# Minibinder design against a Cloacibacillus cyclophilin-like domain

The target is a cyclophilin-like domain-containing protein from Cloacibacillus.

Target sequence, possibly one domain of the protein: MRLIFAGREAIVELYDNAAAASLVKMLPLTLDFEDYGGKERIAYPPEKLSAEGMPDSYAPKAGEMTVYAPWGNIAIFYKDHHSSGGLVPVGRFVSGAEAITVMGEGVRVEEIR

Starting binder sequence: DEIVEAIEEAIEELDERSRDLFQEYWQGKQSGDPSFTAETKREYKEEFAEIQEQIDELEELLQ

Modelled complex:
Amino acid sequence: MRLIFAGREAIVELYDNAAAASLVKMLPLTLDFEDYGGKERIAYPPEKLSAEGMPDSYAPKAGEMTVYAPWGNIAIFYKDHHSSGGLVPVGRFVSGAEAITVMGEGVRVEEIR
Amino acid sequence: DEIVEAIEEAIEELDERSRDLFQEYWQGKQSGDPSFTAETKREYKEEFAEIQEQIDELEELLQ
């Protein structure tokens, strides 16, 4: 999966799970990200992402993409975060993770074929 | 053991409250409601900061 923003490109390797599959079905997207808590960037897709059958809690690492199941929003972490109920892993940045902190409005999200 | 679990549960509750509040903030921001002013936005941001401070204090107890 490719993210294109601020003249940059980032590559996320998706995990093999229901949340990641739910996101791929919506691509391509343009999403607006906003900082939350100094550890992550949050965006709301046009439809809630699925998180059924996933663990009750998860402790994200810097460079991971997740879904917060109660609201179905995307959360991308640039710092490690404590275990949180409702966070479901979606994928990990394999390139471009250093640019997560400049993700803002108009982030293009595309499937890589 | 039991004290650590109680602290971790408190962090979880605060995190859930904060994320619920952020969703409410996001909906207000996206709604185009004229009552969602710069002052309202600032009040949400202050509450986020207060909750994060409480979480940070609890996490120090686990160290």

All structures and all effects of sequence changes are computed predictions, not measurements.

## Round 1

Once the binder swaps glutamate 12 to glutamine, aspartate 20 to asparagine and glutamine 23 to histidine are made, binding is expected to increase over the starting design. Gln12 keeps a hydrogen bond to the target's Gly85 backbone and adds one to its Ser83 backbone. Asn20 now lies against the target's Trp71 as well as bonding to it, and His23 adds a hydrogen bond to the target's Tyr44. Neutral polar groups may suit these sites, though no swap is tested alone. This variant becomes the reference, the best design so far, on which further swaps are made.

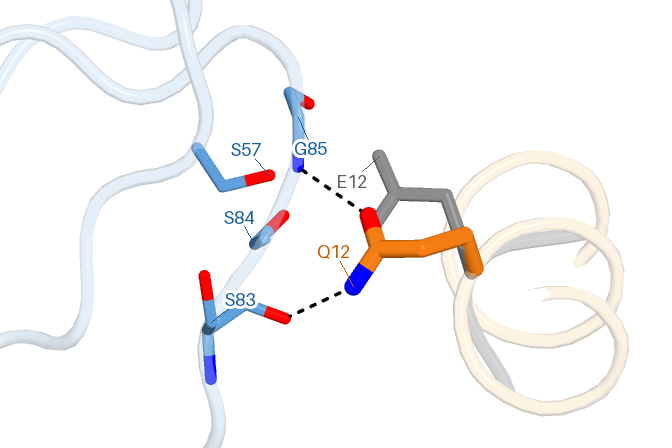
Glutamate 12 to glutamine, with the old side chain gray, the new one orange, and target Ser83, Ser84 and Gly85 blue. The close-ups each come from a single predicted structure, whose polar contacts are dashed; some don't hold up in repeat predictions, and the text doesn't count them.

## Round 2

With phenylalanine 22 to methionine, histidine 23 to arginine and isoleucine 55 to alanine, affinity is predicted to decrease. The variant has no reliable placement on the target. In the reference, which stands, Phe22 meets target Tyr36 and Ile42, His23 meets target Tyr44 and Trp71, and Ile55 meets target His82. Trading two rings for flexible chains and shortening Ile55 plausibly loosens this fit.

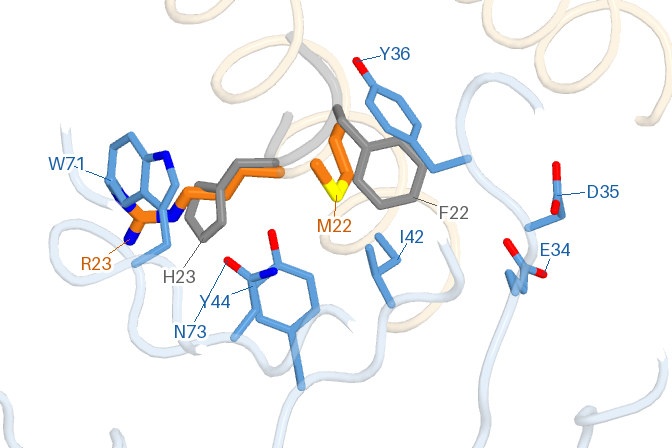
Phenylalanine 22 to methionine and histidine 23 to arginine, near target Tyr36, Ile42, Tyr44 and Trp71.

## Round 3

The variant with tyrosine 25 to lysine and glutamine 52 to leucine is predicted to be a weaker binder than the reference. Lys25 forms a salt bridge with target Glu34, replacing the tyrosine's hydrogen bond and packing, while Leu52 settles against target Gly37. Binder Phe22 gains contact with Glu34, but binder Trp26 and Lys45 lose theirs. The new lysine may simply compete for an acid that already has partners. Neither swap is kept.

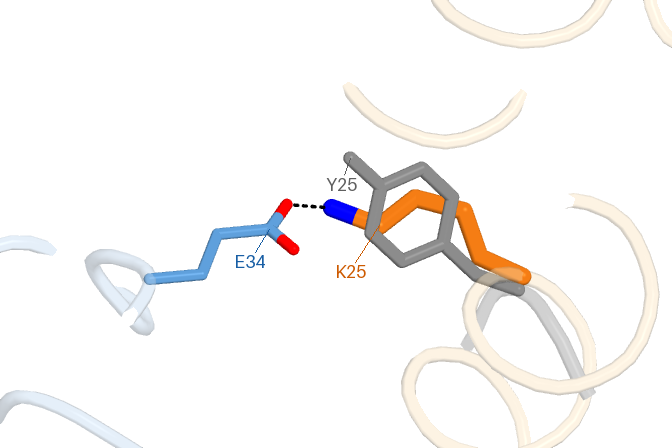
Tyrosine 25 to lysine, beside target Glu34.

## Round 4

On swapping glutamine 12 to glutamate, histidine 23 to serine and tryptophan 26 to lysine, the complex is expected to form less readily. Its geometry is uncertain, so only the old contacts offer clues. Binder His23 and Trp26 both rest on target Tyr44, and neither serine nor lysine supplies a comparable flat surface. Position 12 also reverts to its starting acid. The reference stays.

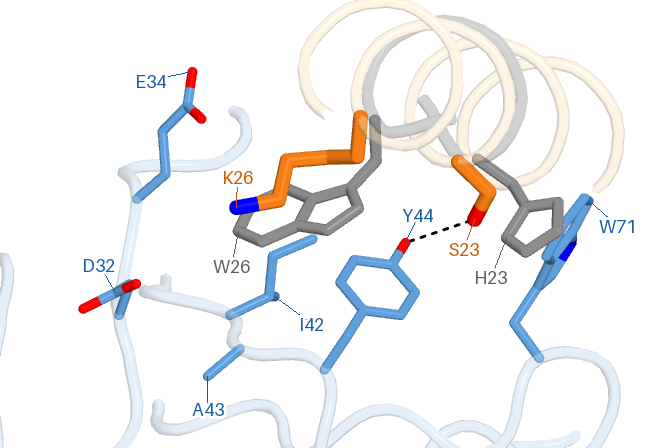
Tryptophan 26 to lysine and histidine 23 to serine, with target Glu34, Tyr44 and Trp71.

## Round 5

The binder receives arginine 19 to leucine, phenylalanine 22 to tyrosine and isoleucine 55 to tyrosine. What follows is a large predicted impairment of binding, with no dependable bound structure. In the reference, Arg19 lies along the target's Tyr36 and Tyr68, pairs with its Glu40 and hydrogen-bonds to its His81. Leucine can make neither polar interaction, a likely cost, although the two tyrosines could also crowd the interface. All three swaps are dropped.

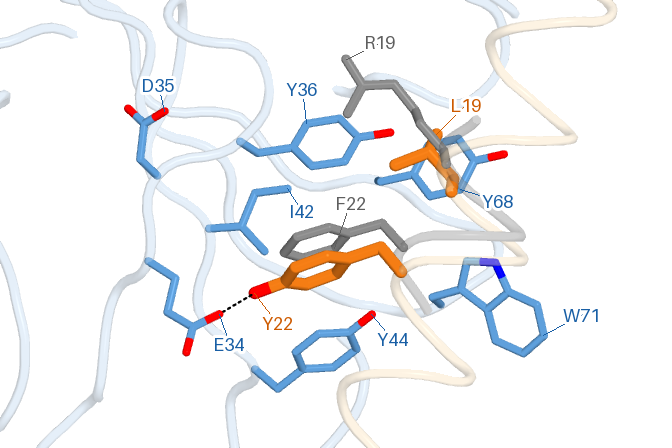
Arginine 19 to leucine and phenylalanine 22 to tyrosine, among target Tyr36, Ile42, Tyr44 and Tyr68.

## Round 6

When aspartate 15 to asparagine and arginine 19 to asparagine are introduced, the modelled complex is weaker. The binder cannot be positioned with confidence. Asn15 could in principle keep the aspartate's hydrogen bonds to target His82 and Ser84, whereas Asn19 lacks the length and charge that arginine brings to target Glu40. Position 19 is thus the likelier cause. The reference is unchanged.

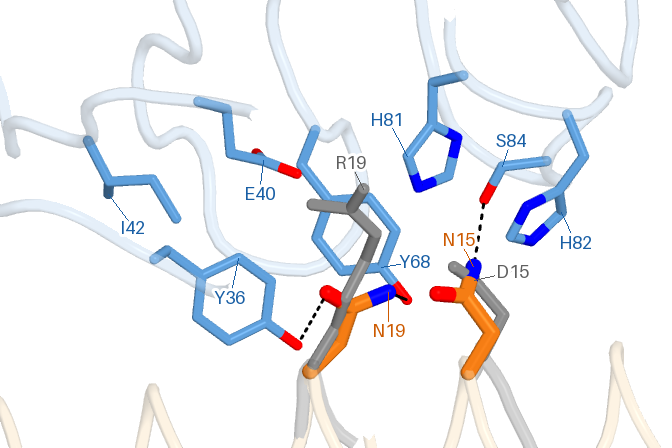
Arginine 19 to asparagine and aspartate 15 to asparagine, with target Glu40, His81, His82 and Ser84.

## Round 7

Once aspartate 15 to tyrosine and phenylalanine 48 to tyrosine are in place, binding is expected to decrease relative to the reference. Tyr15 trades the aspartate's hydrogen bonds for packing against target His81 and Ser84, and Tyr48 reaches target Tyr36 and Gly37. However, the binder loses the links from Gln12 to target Ser83, Arg19 to target His81 and Trp26 to target Glu34. The added bulk may displace useful contacts, and the swaps are discarded.

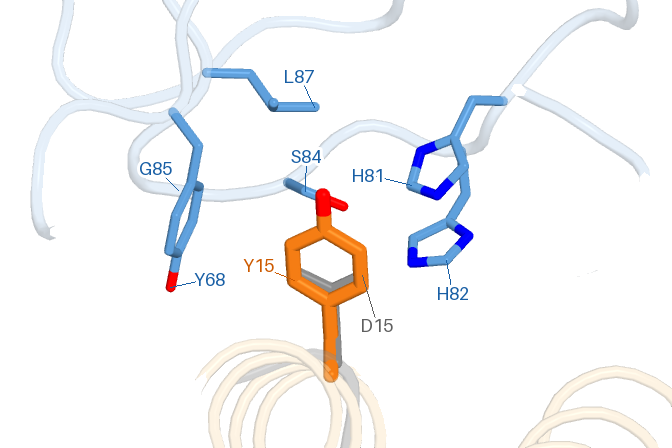
Aspartate 15 to tyrosine, near target His81, His82 and Ser84.

## Round 8

With aspartate 15 to leucine and phenylalanine 48 to leucine, affinity is predicted to increase. Like the tyrosine before it, Leu15 sits against target His81 and Ser84, but the hydrogen bonds from binder Gln12 and Arg19 survive, suggesting that a smaller nonpolar group fits more easily. Leu48 only grazes target Tyr36. Target His82 gains a hydrogen bond from binder Glu8 and loses touch with binder Ile55. Both leucines enter the reference.

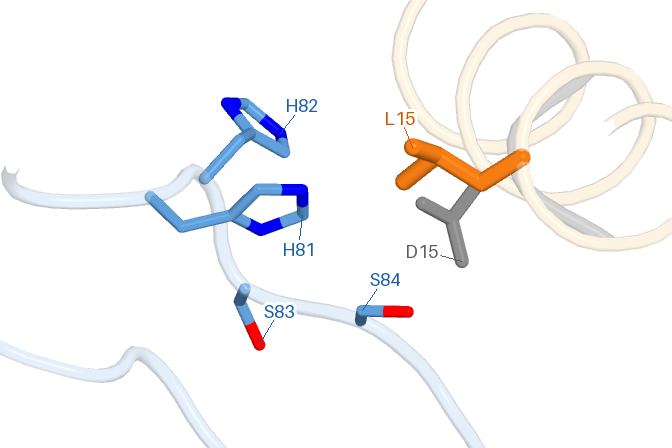
Aspartate 15 to leucine, beside target His81, His82, Ser83 and Ser84.

## Round 9

The variant with glutamate 8 to glutamine, glutamine 12 to threonine and phenylalanine 22 to asparagine is a weaker binder in the prediction. Gln8 and Thr12 make no lasting contact, giving up the bonds to target His82, Ser83 and Gly85, and binder Leu15 leaves the same loop. Asn22 retains target Tyr36 but loses target Glu34 and Ile42. Either the released loop or the missing ring could be responsible. The reference holds.

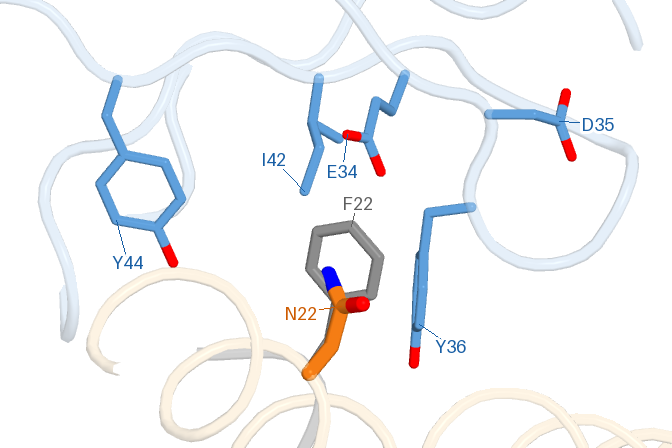
Phenylalanine 22 to asparagine, with target Glu34, Tyr36 and Ile42.

## Round 10

On swapping glutamate 16 to alanine and serine 18 to asparagine, the complex is expected to form more readily. Asn18 keeps the serine's hydrogen bond to target Tyr36 and adds packing against it, while position 16 only brushes target Tyr68 before and after. Binder Glu8 and Gln52 gain packing, and binder Glu59 loses a hydrogen bond to target His82. The larger amide may help, as may removing a charge. Both swaps are carried forward.

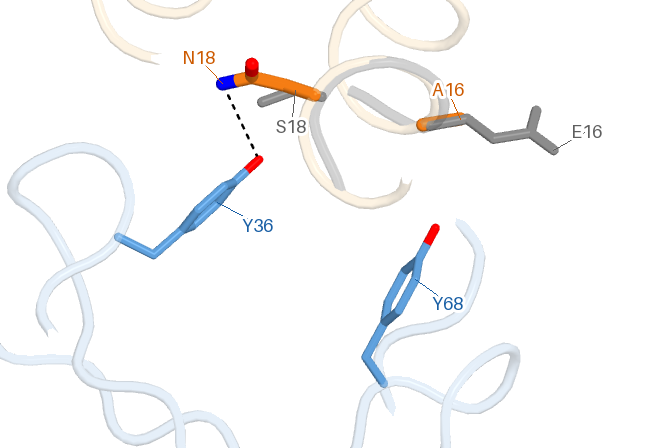
Serine 18 to asparagine and glutamate 16 to alanine, near target Tyr36 and Tyr68.

## Round 11

The binder is changed by glutamine 12 to threonine and phenylalanine 22 to arginine. Predicted binding is severely impaired, and no trustworthy arrangement emerges. Arginine puts a charge where Phe22 covers target Tyr36 and Ile42, and threonine is probably too short to reach the target backbone at Ser83 and Gly85. Round 9 also alters both positions, so their effects remain entangled. The reference stays.

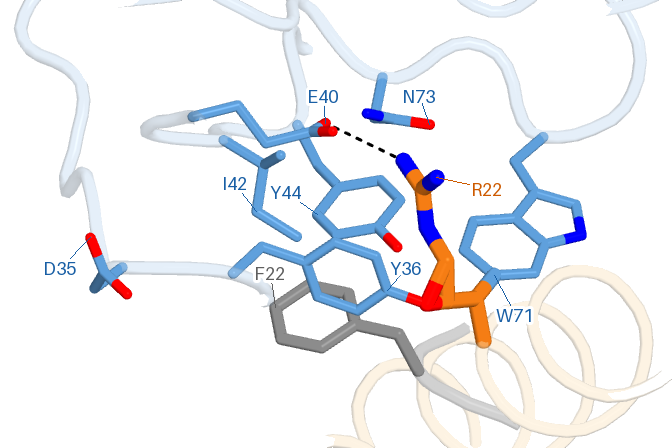
Phenylalanine 22 to arginine, among target Tyr36, Glu40, Ile42 and Tyr44.

## Round 12

When glutamine 27 to methionine, glycine 28 to phenylalanine and glutamine 52 to threonine are introduced, the modelled complex is tighter. Met27 leans on target Tyr44, whereas the glutamine has no stable contact, and plausibly extends the nonpolar cover over that ring. Thr52 preserves the contact with target Gly37. Phe28 does not engage the target, so the contacts explain no contribution from it. All three join the reference.

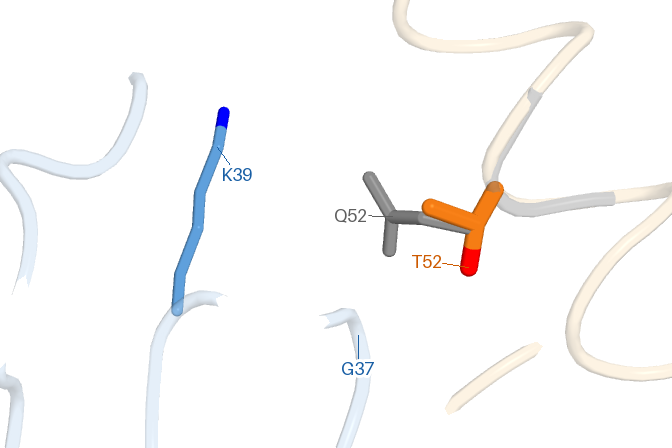
Glutamine 52 to threonine, beside target Gly37 and Lys39.

## Round 13

Once alanine 16 to phenylalanine and histidine 23 to tryptophan are made, binding is expected to fall below the reference. Trp23 still touches target Tyr44 and Trp71 but lacks the histidine's hydrogen bond to Tyr44, and Phe16 hardly reaches target Tyr68. New contacts from binder Asn18 and Phe22 do not compensate. Position 23 may need a well-placed polar atom more than a bigger ring. Neither swap is kept.

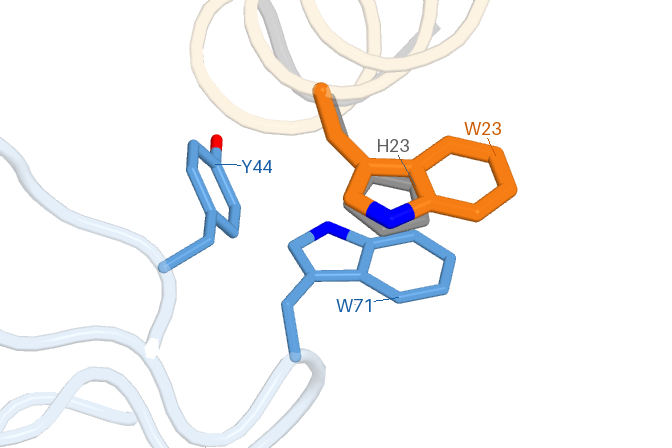
Histidine 23 to tryptophan, with target Tyr44 and Trp71.

## Round 14

With histidine 23 to serine and tryptophan 26 to lysine, affinity is predicted to drop sharply. As in round 4, the bound position is unresolved, but this time binder Gln12 is intact. The pair is therefore damaging by itself, probably because it strips two rings from the target surface formed by Glu34, Tyr44 and Trp71. The reference stands.

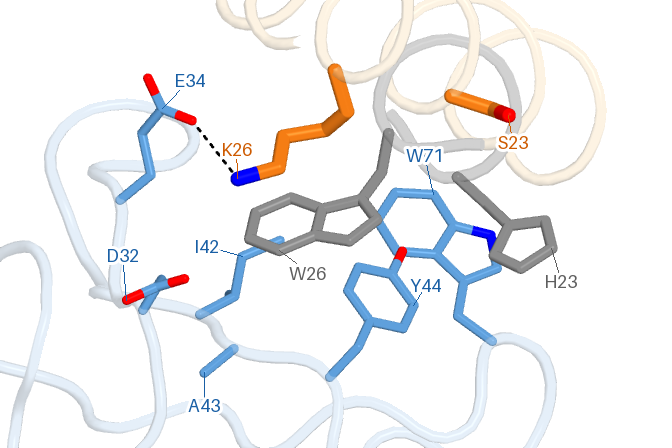
Tryptophan 26 to lysine and histidine 23 to serine, near target Glu34, Ile42, Tyr44 and Trp71.

## Round 15

The variant with arginine 19 to asparagine, histidine 23 to lysine and leucine 48 to phenylalanine is predicted to be a far weaker binder. It yields no credible complex. Arg19 in the reference touches the target's Tyr36, Glu40, Tyr68, His81 and Leu87, and His23 spans target Tyr44 and Trp71. Losing these probably matters more than restoring phenylalanine at the interface's edge. The swaps are set aside.

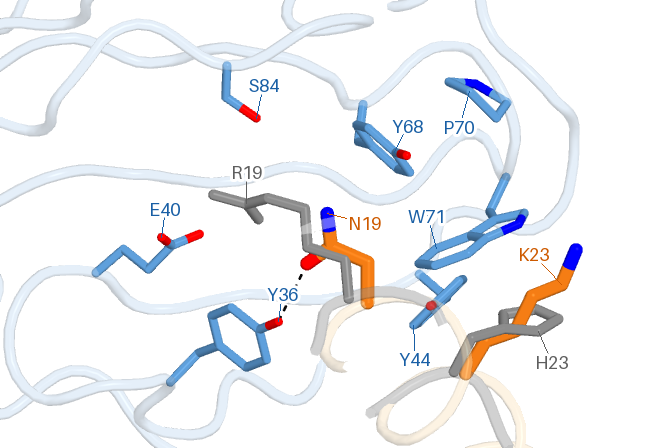
Arginine 19 to asparagine and histidine 23 to lysine, with target Tyr36, Glu40, Tyr44 and Trp71.

## Round 16

On swapping isoleucine 11 to arginine and tryptophan 26 to phenylalanine, the complex is expected to form much less readily. Arg11 leaves target His82 and bonds to the target's Ser83 backbone. Binder Glu8 also loses His82, and binder Arg19 loses its bond to target His81. Phe26 keeps target Tyr44 but not target Glu34. Despite gains at binder Asn18 and Phe22, both ends of the interface appear to suffer, and the reference is retained.

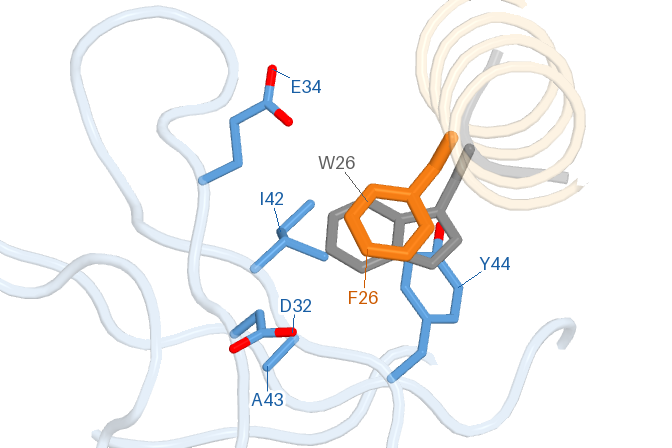
Tryptophan 26 to phenylalanine, beside target Glu34, Ile42 and Tyr44.

## What the predictions favor

The best design is the reference from round 12, which also carries the swaps of rounds 1, 8 and 10. It is predicted to bind far better than the start, with a confidently modelled interface.

Final sequence: DEIVEAIEEAIQELLARNRNLFHEYWMFKQSGDPSFTAETKREYKEELAEITEQIDELEELLQ

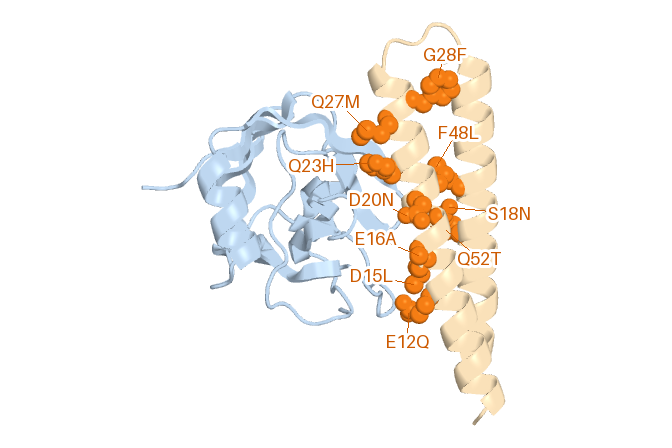
The final complex, with the target pale blue, the binder pale orange and side chains that differ from the start as orange spheres.

Because swaps come in groups, preferences at single positions are inferences. The binder's first helix carries most of the interface. At its centre, the predictions favor a long, positive Arg19 for target Glu40 and His81, and a nonpolar Phe22 ring for target Tyr36 and Ile42. Around target Tyr44, they favor the binder's hydrogen-bonding His23, broad Trp26 and nonpolar Met27.

Neutral amides suit binder positions 12, 18 and 20, which face the target's Ser83 and Gly85 backbone, Tyr36 and Trp71 respectively. Binder Glu8, Ile11 and a medium-sized Leu15 hold the target's His82 loop, while binder Tyr25, Lys29 and Lys45 supply polar partners for target Glu34.

The predictions disfavor variants that replace binder Arg19, remove the rings at 22, 23 or 26, shorten Gln12, or add positive charge at 11 or 25. They also caution against large rings at 15 or 23, where added bulk comes with the loss of existing hydrogen bonds.